# Designing a helical minibinder against a ubiquitin-like domain

How does a binder cover exposed hydrophobic side chains while accommodating the charged and polar groups around them? That is the problem posed by this site on a ubiquitin-like domain-containing protein from Cyprininae. Its strands display isoleucine, valine and leucine beside arginines, and its loops add lysine, asparagine and glutamate.

Target sequence: MGKIMAFQVRVRVNKNEVKVLSVASSSEEFEKFTIGDLKTRALSFFPSVNDPDRLRVIFGPNELEDSQTFESCDIEHLSVLIIVLQVPGGRGTV

Starting binder, 84 residues: SYRERLIQALKLKIVNLFLKYADDMSNEAEFQAFGYFYDMVKTKDKKKRKEYADELLSVLKKFLKKEHYEELKKVIDKLVKVLN

In silico complex, binder last:
Amino acid sequence: MGKIMAFQVRVRVNKNEVKVLSVASSSEEFEKFTIGDLKTRALSFFPSVNDPDRLRVIFGPNELEDSQTFESCDIEHLSVLIIVLQVPGGRGTV
Amino acid sequence: SYRERLIQALKLKIVNLFLKYADDMSNEAEFQAFGYFYDMVKTKDKKKRKEYADELLSVLKKFLKKEHYEELKKVIDKLVKVLN
Repeated sequence: MGKIMAFQVRVRVNKNEVKVLSVASSSEEFEKFTIGDLKTRALSFFPSVNDPDRLRVIFGPNELEDSQTFESCDIEHLSVLIIVLQVPGGRGTV
Repeated sequence: SYRERLIQALKLKIVNLFLKYADDMSNEAEFQAFGYFYDMVKTKDKKKRKEYADELLSVLKKFLKKEHYEELKKVIDKLVKVLN
């Protein structure tokens, strides 16, 4: 029986809701995947949200920026990432 | 350095507490809390850091149970002192 190799991350998309996201079929592709790519992929979990800039991505102690690659963040297979969503129609200065 | 490792440890503790108590907050409050927190950490201006910390604590106090708020405030205050 053959193995299907998929490089994955675990994404907390809501309170106590974690989804597994298959990112790439090779380590080279996985390492080059960016946080911006992740946000775009994760939008499918939030059908009312069409702007990836409404997402914050946290890994360990740090918020990550869109241009960073998984390799540069030391994100590995099955790493846990946290996404925090700003709901549509948020107030300006509340 | 030791200071940098302490800063990262305190940041991680705060993030973990945000996640632990997330059920007490709306999604908007959680987003605001993370936003004020990272703005507080990033700024080099002590006055702005205090302003961001005050905004963060205001959001947390509004939504969290008193004992959870006090636990978080203790760690946040320590991080602010170390950053300053």

All structures and binding outcomes here are computed estimates, and none has been measured.

The starting binder lays helix 1 against target Pro61, Ile82 and Arg12, and helix 2 across target Ile58, Val84 and Leu85. The connecting loop meets target Lys15. Each step makes two swaps in the running best, initially this design, so an outcome belongs to the pair.

1. The first step is L12F/Y38Q. Binder Leu12 touches target Gly60 and Pro61, while Tyr38 rests on target Ile58, Asn62 and Glu63 and hydrogen-bonds to the Pro61 backbone. The predicted effect on binding is strongly negative. Phe12 keeps the leucine's partners, but Gln38 reaches only target Glu63, so uncovering Ile58 may be costly.

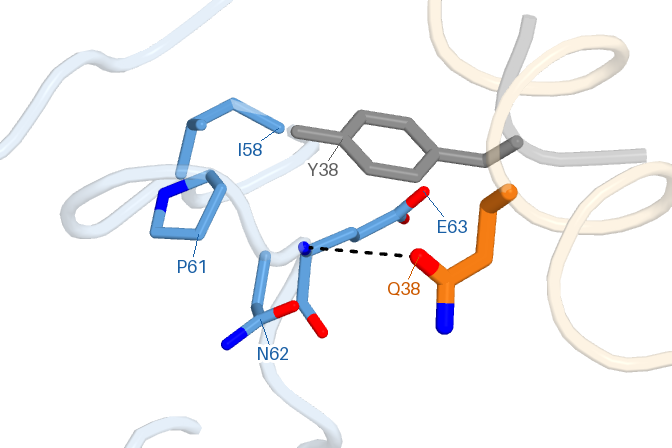
Y38Q beside target Ile58, Pro61, Asn62 and Glu63, with the old side chain gray, the new one orange and target residues blue. Throughout, dashed lines are the polar contacts of just the one model drawn; the text follows the consensus of the predictions, so the two can differ.

2. In F34A/K42Y, the original Phe34 covers target Ile58 and Val84, and Lys42 grazes target Glu63. The variant's affinity is estimated to be far below that of the running best. No reliable pose emerges, though alanine would plausibly leave the hydrophobic patch bare.

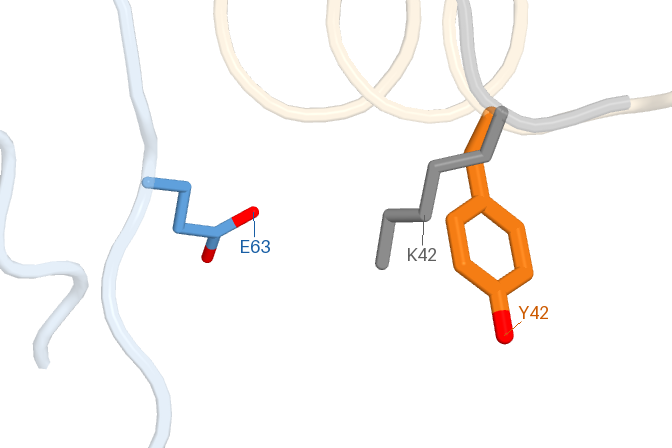
K42Y near target Glu63, with the variant laid onto the earlier pose.

3. Consider Y36H/D54E, in helices 2 and 3, where neither original residue steadily contacts the target. Predicted affinity is raised, and this design becomes the running best. The new residues make no steady contact either, so the contacts do not explain the gain.

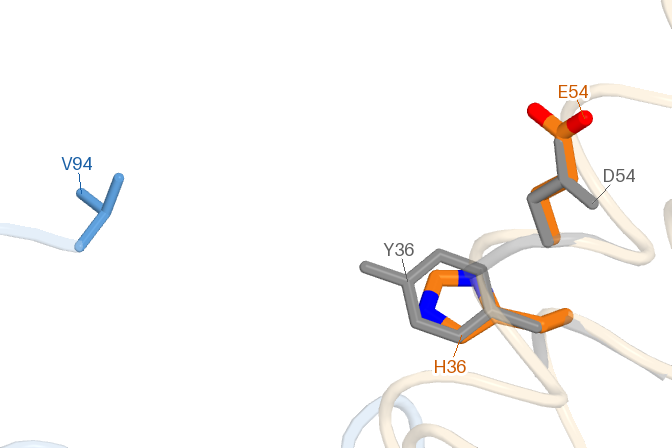
Y36H and D54E, shown with target Val94.

4. F31E/F34H replaces two rings. Binder Phe31 touches target Arg56, Val84, Leu85 and Gln86, its backbone bonding to Arg56, and Phe34 covers target Ile58 and Val84. This binder is modelled to engage far less tightly than the running best. Glu31 retains only target Leu85, and His34 only Val84. Binder Tyr38 also lets go of target Pro61, suggesting a broad loss of packing.

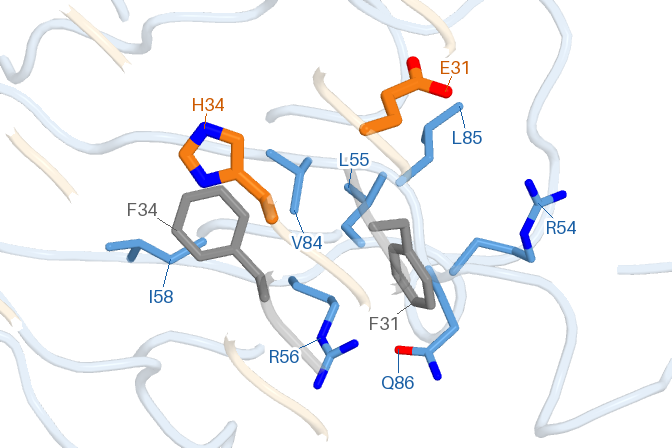
F31E and F34H among target Arg56, Ile58, Val84, Leu85 and Gln86.

5. N27L/Y38N changes Asn27, which hydrogen-bonds to target Lys15, and Tyr38, which spans target Ile58 and the Pro61 loop. I'd call this pair a heavy loser for predicted binding. The variant cannot be placed confidently. Asparagine may be too short and polar for position 38, though losing Asn27 could also matter.

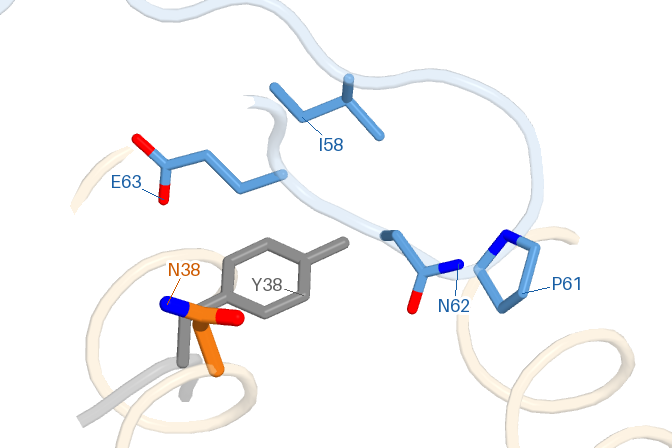
Y38N beside target Ile58, Pro61, Asn62 and Glu63.

6. L19W/F31V alters Leu19, against target Arg12 and Ile82, and Phe31, against target Arg56 and Val84 through Gln86. The computed effect on binding is strongly negative. Trp19 adds target Lys15, Val31 keeps only Leu85, and the pose shifts, breaking binder Glu30's salt bridge to target Arg12. Either swap could be unseating the helices.

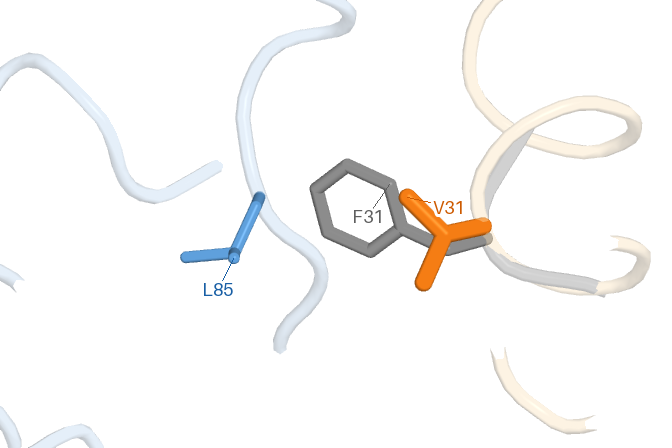
F31V near target Leu85, with the old binder laid onto the new pose.

7. S26Y/F34I changes Ser26, which brushes target Lys15, and Phe34, over target Ile58 and Val84. Estimated affinity is much lower than that of the running best. Ile34 keeps both partners and Tyr26 finds no steady one, but the binder moves and its Phe31 leaves target Leu85 and Gln86. Shape may matter at position 34 as well as hydrophobicity.

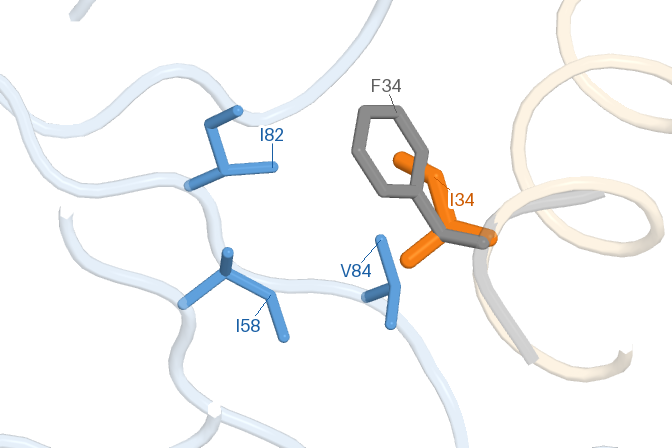
F34I with target Ile58, Ile82 and Val84, the old binder overlaid on the new pose.

8. Consider A22W/F31Q, where Ala22 touches target Lys15 and Phe31 lies between target Arg56 and the Leu85 strand. Predicted affinity is about unchanged, so the running best stays. Trp22 spreads over target Arg12, Asn14 and Lys15, while Gln31 touches only Leu85. Either the ring at 31 is dispensable or the tryptophan compensates for it.

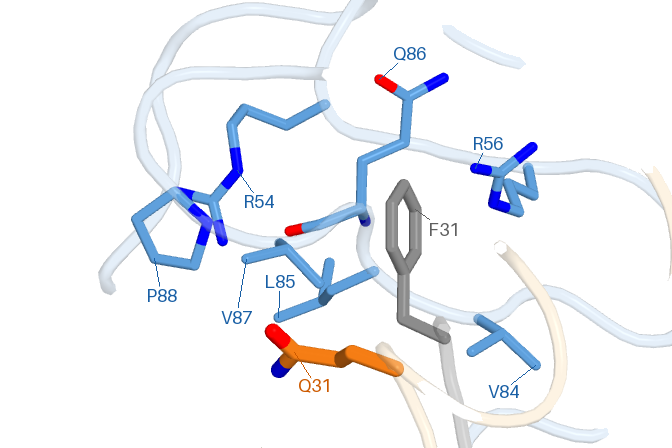
F31Q near target Arg56 and Val84 through Pro88.

9. M25Y/E30K replaces Met25, whose backbone bonds to target Lys15, and Glu30, which forms salt bridges with target Arg12 and Lys15 and touches Val84. This binder is expected to hold far less tightly than the running best. Tyr25 has no steady contact, and Lys30 merely skims target Val84. Placing a positive charge beside two basic residues is a likely cause.

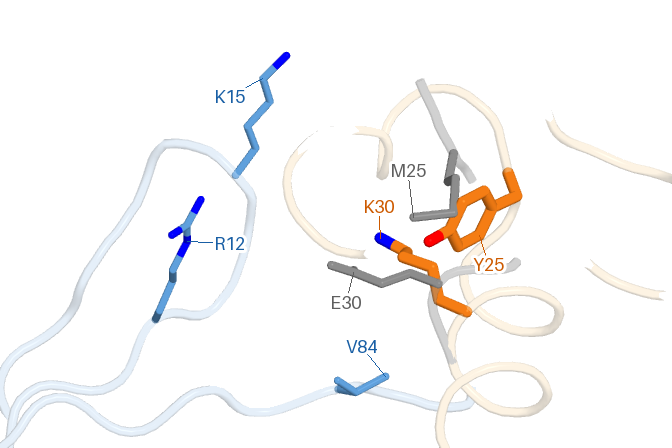
E30K and M25Y with target Arg12, Lys15 and Val84.

10. M25D/S26T edits the binder's loop, where Met25 bonds through its backbone to target Lys15 and Ser26 grazes the same lysine. On the predictions, I'd call it a major loser. Neither new residue holds a contact, and the pose shifts. The loop may help position the helices on either side.

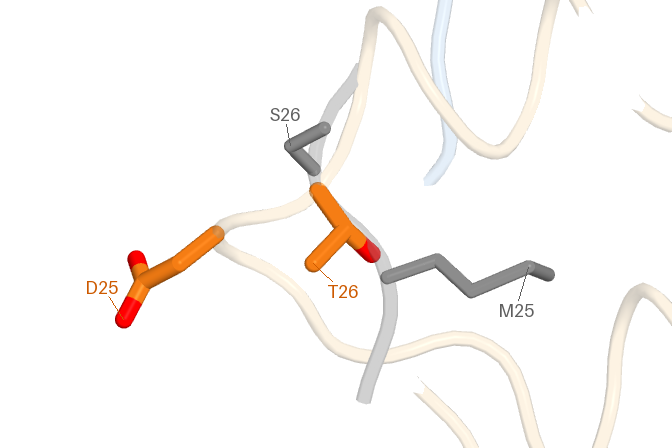
M25D and S26T, with the old binder superposed on the new pose.

11. K11T/D23E changes Lys11, which rests on target Pro61 and hydrogen-bonds to Asn62, and Asp23, which brushes target Lys15 and Asn16. The modelled effect on binding is sharply negative. Thr11 keeps only target Pro61, and binder Met25 loses its bond to target Lys15. Glu23 touches that lysine and bonds to target Asn16, apparently without repaying the losses.

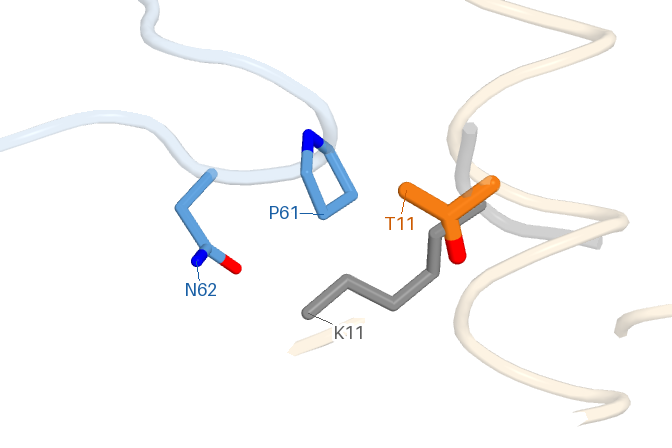
K11T beside target Pro61 and Asn62.

12. Q8H/E28S works at the rim, where Gln8 lightly touches target Pro61 and Asn62, and Glu28 skims target Gln86 and Val87. Affinity is estimated to be lower than that of the running best. His8 settles on target Pro61, and Ser28 has no steady partner. These small contact changes do not explain the decline.

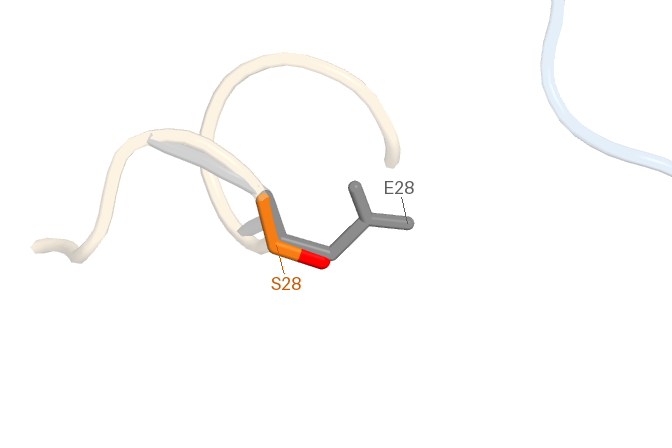
E28S, with the old binder laid onto the new pose.

13. Consider A22G/E28K, with Ala22 against target Lys15 and Glu28 just reaching target Gln86 and Val87. Computed affinity is greatly lowered. Gly22 scarcely meets the lysine, Lys28 holds no contact, and binder Tyr38 no longer packs against target Pro61. Glycine may weaken helix 1, and added positive charge may suit this arginine-bearing face poorly.

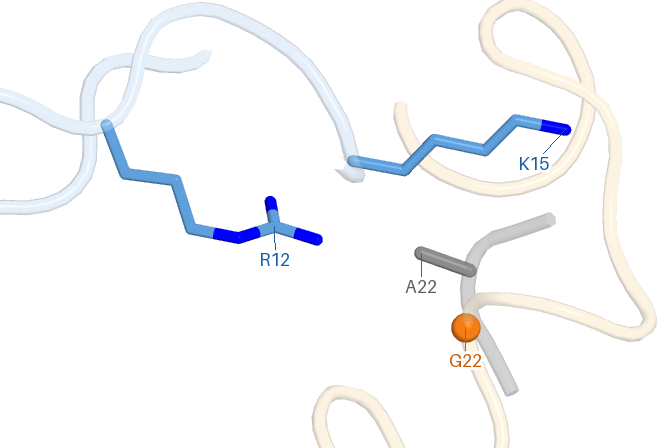
A22G near target Arg12 and Lys15.

14. V15L/F31D replaces Val15, on target Pro61, and Phe31, on target Arg56 and Val84 through Gln86. This binder is predicted to engage more tightly and becomes the running best. Leu15 reaches target Ile82, while Asp31 touches target Leu85 and Val87 and hydrogen-bonds to the Leu85 backbone. Binder Gln32 also meets target Val87. The new packing and hydrogen bond may both help. Binder Asp39 gains a salt bridge to target Arg56, but that also appears in steps 4, 6, 7 and 10, so it is not sufficient.

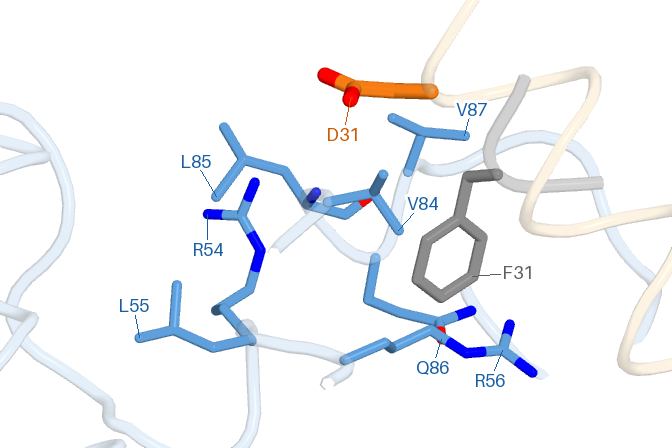
F31D with target Arg56 and Val84 through Val87.

15. A9K/G35N changes Ala9, which has no steady target contact, and Gly35, which grazes target Arg56. I'd call it neutral for predicted binding, and it is not kept. Lys9 finds no partner. Asn35 bonds to target Arg56 and the Leu85 backbone, but binder Asp31 loses its own bond to that backbone, so gains and losses may cancel.

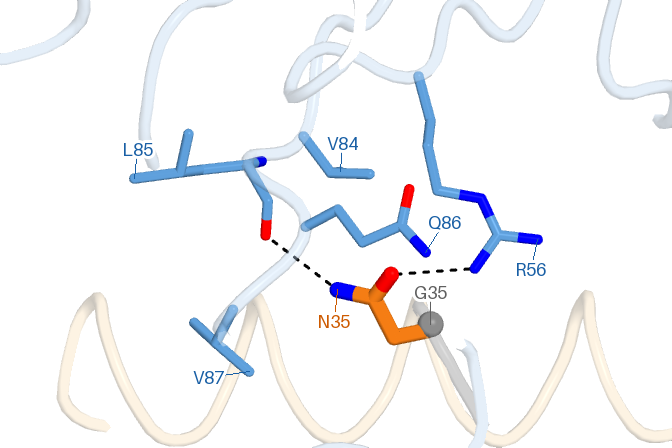
G35N beside target Arg56 and Val84 through Val87.

16. V75I/D77E alters two helix 4 residues that make no steady target contact. The computed effect on binding is neutral, and the running best stands. Binder Gly35 gains a backbone bond to target Arg56, but the new side chains stay off the interface, probably explaining why these conservative swaps matter little.

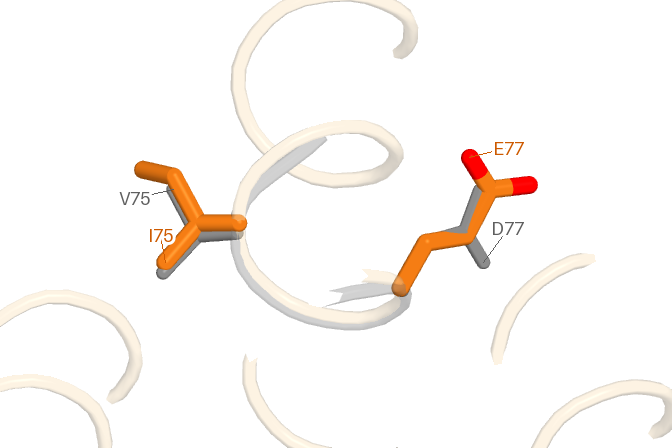
V75I and D77E on the binder.

17. F34Y/Y38M replaces Phe34, on target Ile58 and Val84, and Tyr38, on target Ile58 and the Pro61 loop. Estimated affinity is close to that of the running best, which is retained. Tyr34 adds target Ile82, Met38 keeps Ile58 and Glu63, and binder Lys11 now bonds to the target Pro61 backbone. Methionine may supply hydrophobic cover that glutamine and asparagine cannot, though Tyr34 could be compensating.

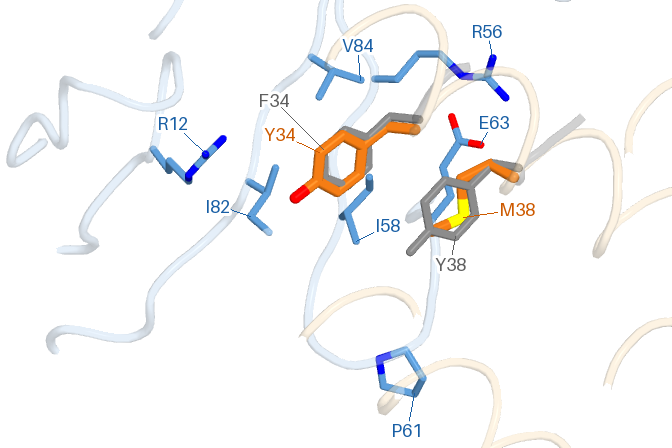
Y38M and F34Y among target Ile58, Pro61, Glu63, Ile82 and Val84.

18. Consider Q8M/D31V. Binder Gln8 now hydrogen-bonds to target Asn62, and Asp31 bonds to the target Leu85 backbone and touches Val87. Predicted affinity falls far below that of the running best. Met8 lies on target Pro61 and Val31 on Leu85, but neither side chain replaces the lost hydrogen bonds. That probably contributes, as may binder Leu15 leaving target Ile82 and binder Tyr38 losing its hydrogen bond.

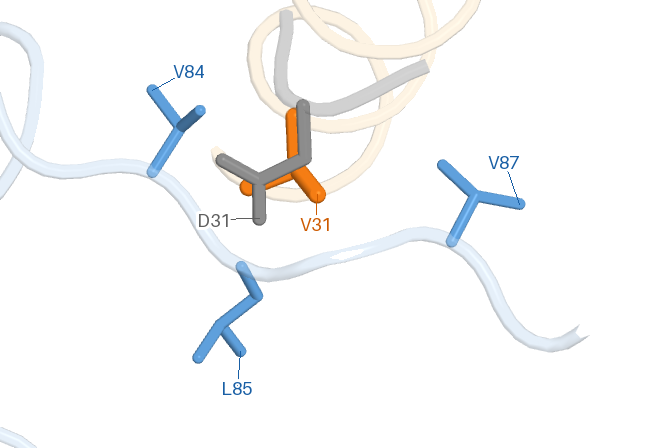
D31V near target Val84, Leu85 and Val87.

The overall best design comes from step 14 and carries V15L/F31D/Y36H/D54E. It is predicted to bind far better than the start, and its interface is modelled with confidence.

Final sequence: SYRERLIQALKLKILNLFLKYADDMSNEAEDQAFGHFYDMVKTKDKKKRKEYAEELLSVLKKFLKKEHYEELKKVIDKLVKVLN

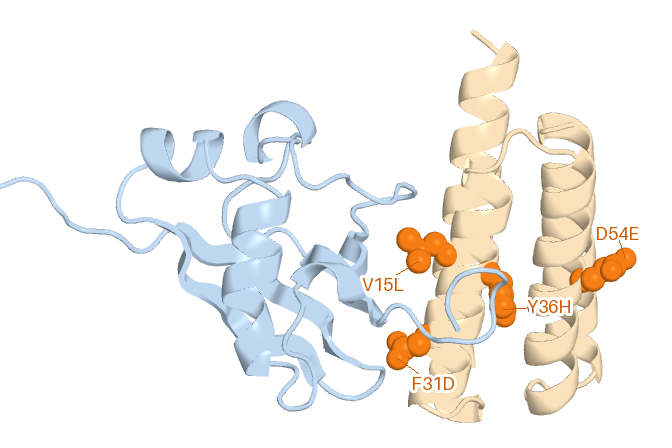
The final complex, with the target pale blue, the binder pale orange and side chains that differ from the start as orange spheres.

What does this target want? The predictions favor a hydrophobic center, with leucines at binder positions 15 and 19 on target Ile82, phenylalanine or tyrosine at 34 over target Ile58 and Val84, and a large, mostly nonpolar residue at 38. Tyrosine serves there, as does methionine when paired with Tyr34.

Around that center, they favor matched polar partners: binder Gln8 and Lys11 for target Asn62, the binder Met25 backbone for target Lys15, and binder Glu30 and Asp39 for target Arg12 and Arg56. Position 31 need not be aromatic, since aspartate there, introduced together with Leu15, bonds to the target Leu85 backbone.

Because every swap comes paired, warnings about single positions remain inferences. The predictions disfavor alanine, histidine or isoleucine at binder position 34, amide side chains at 38, valine at 31, threonine at 11 and glycine at 22. They also argue against placing lysine at 28 or 30, or disturbing the binder's loop at Met25 and Ser26.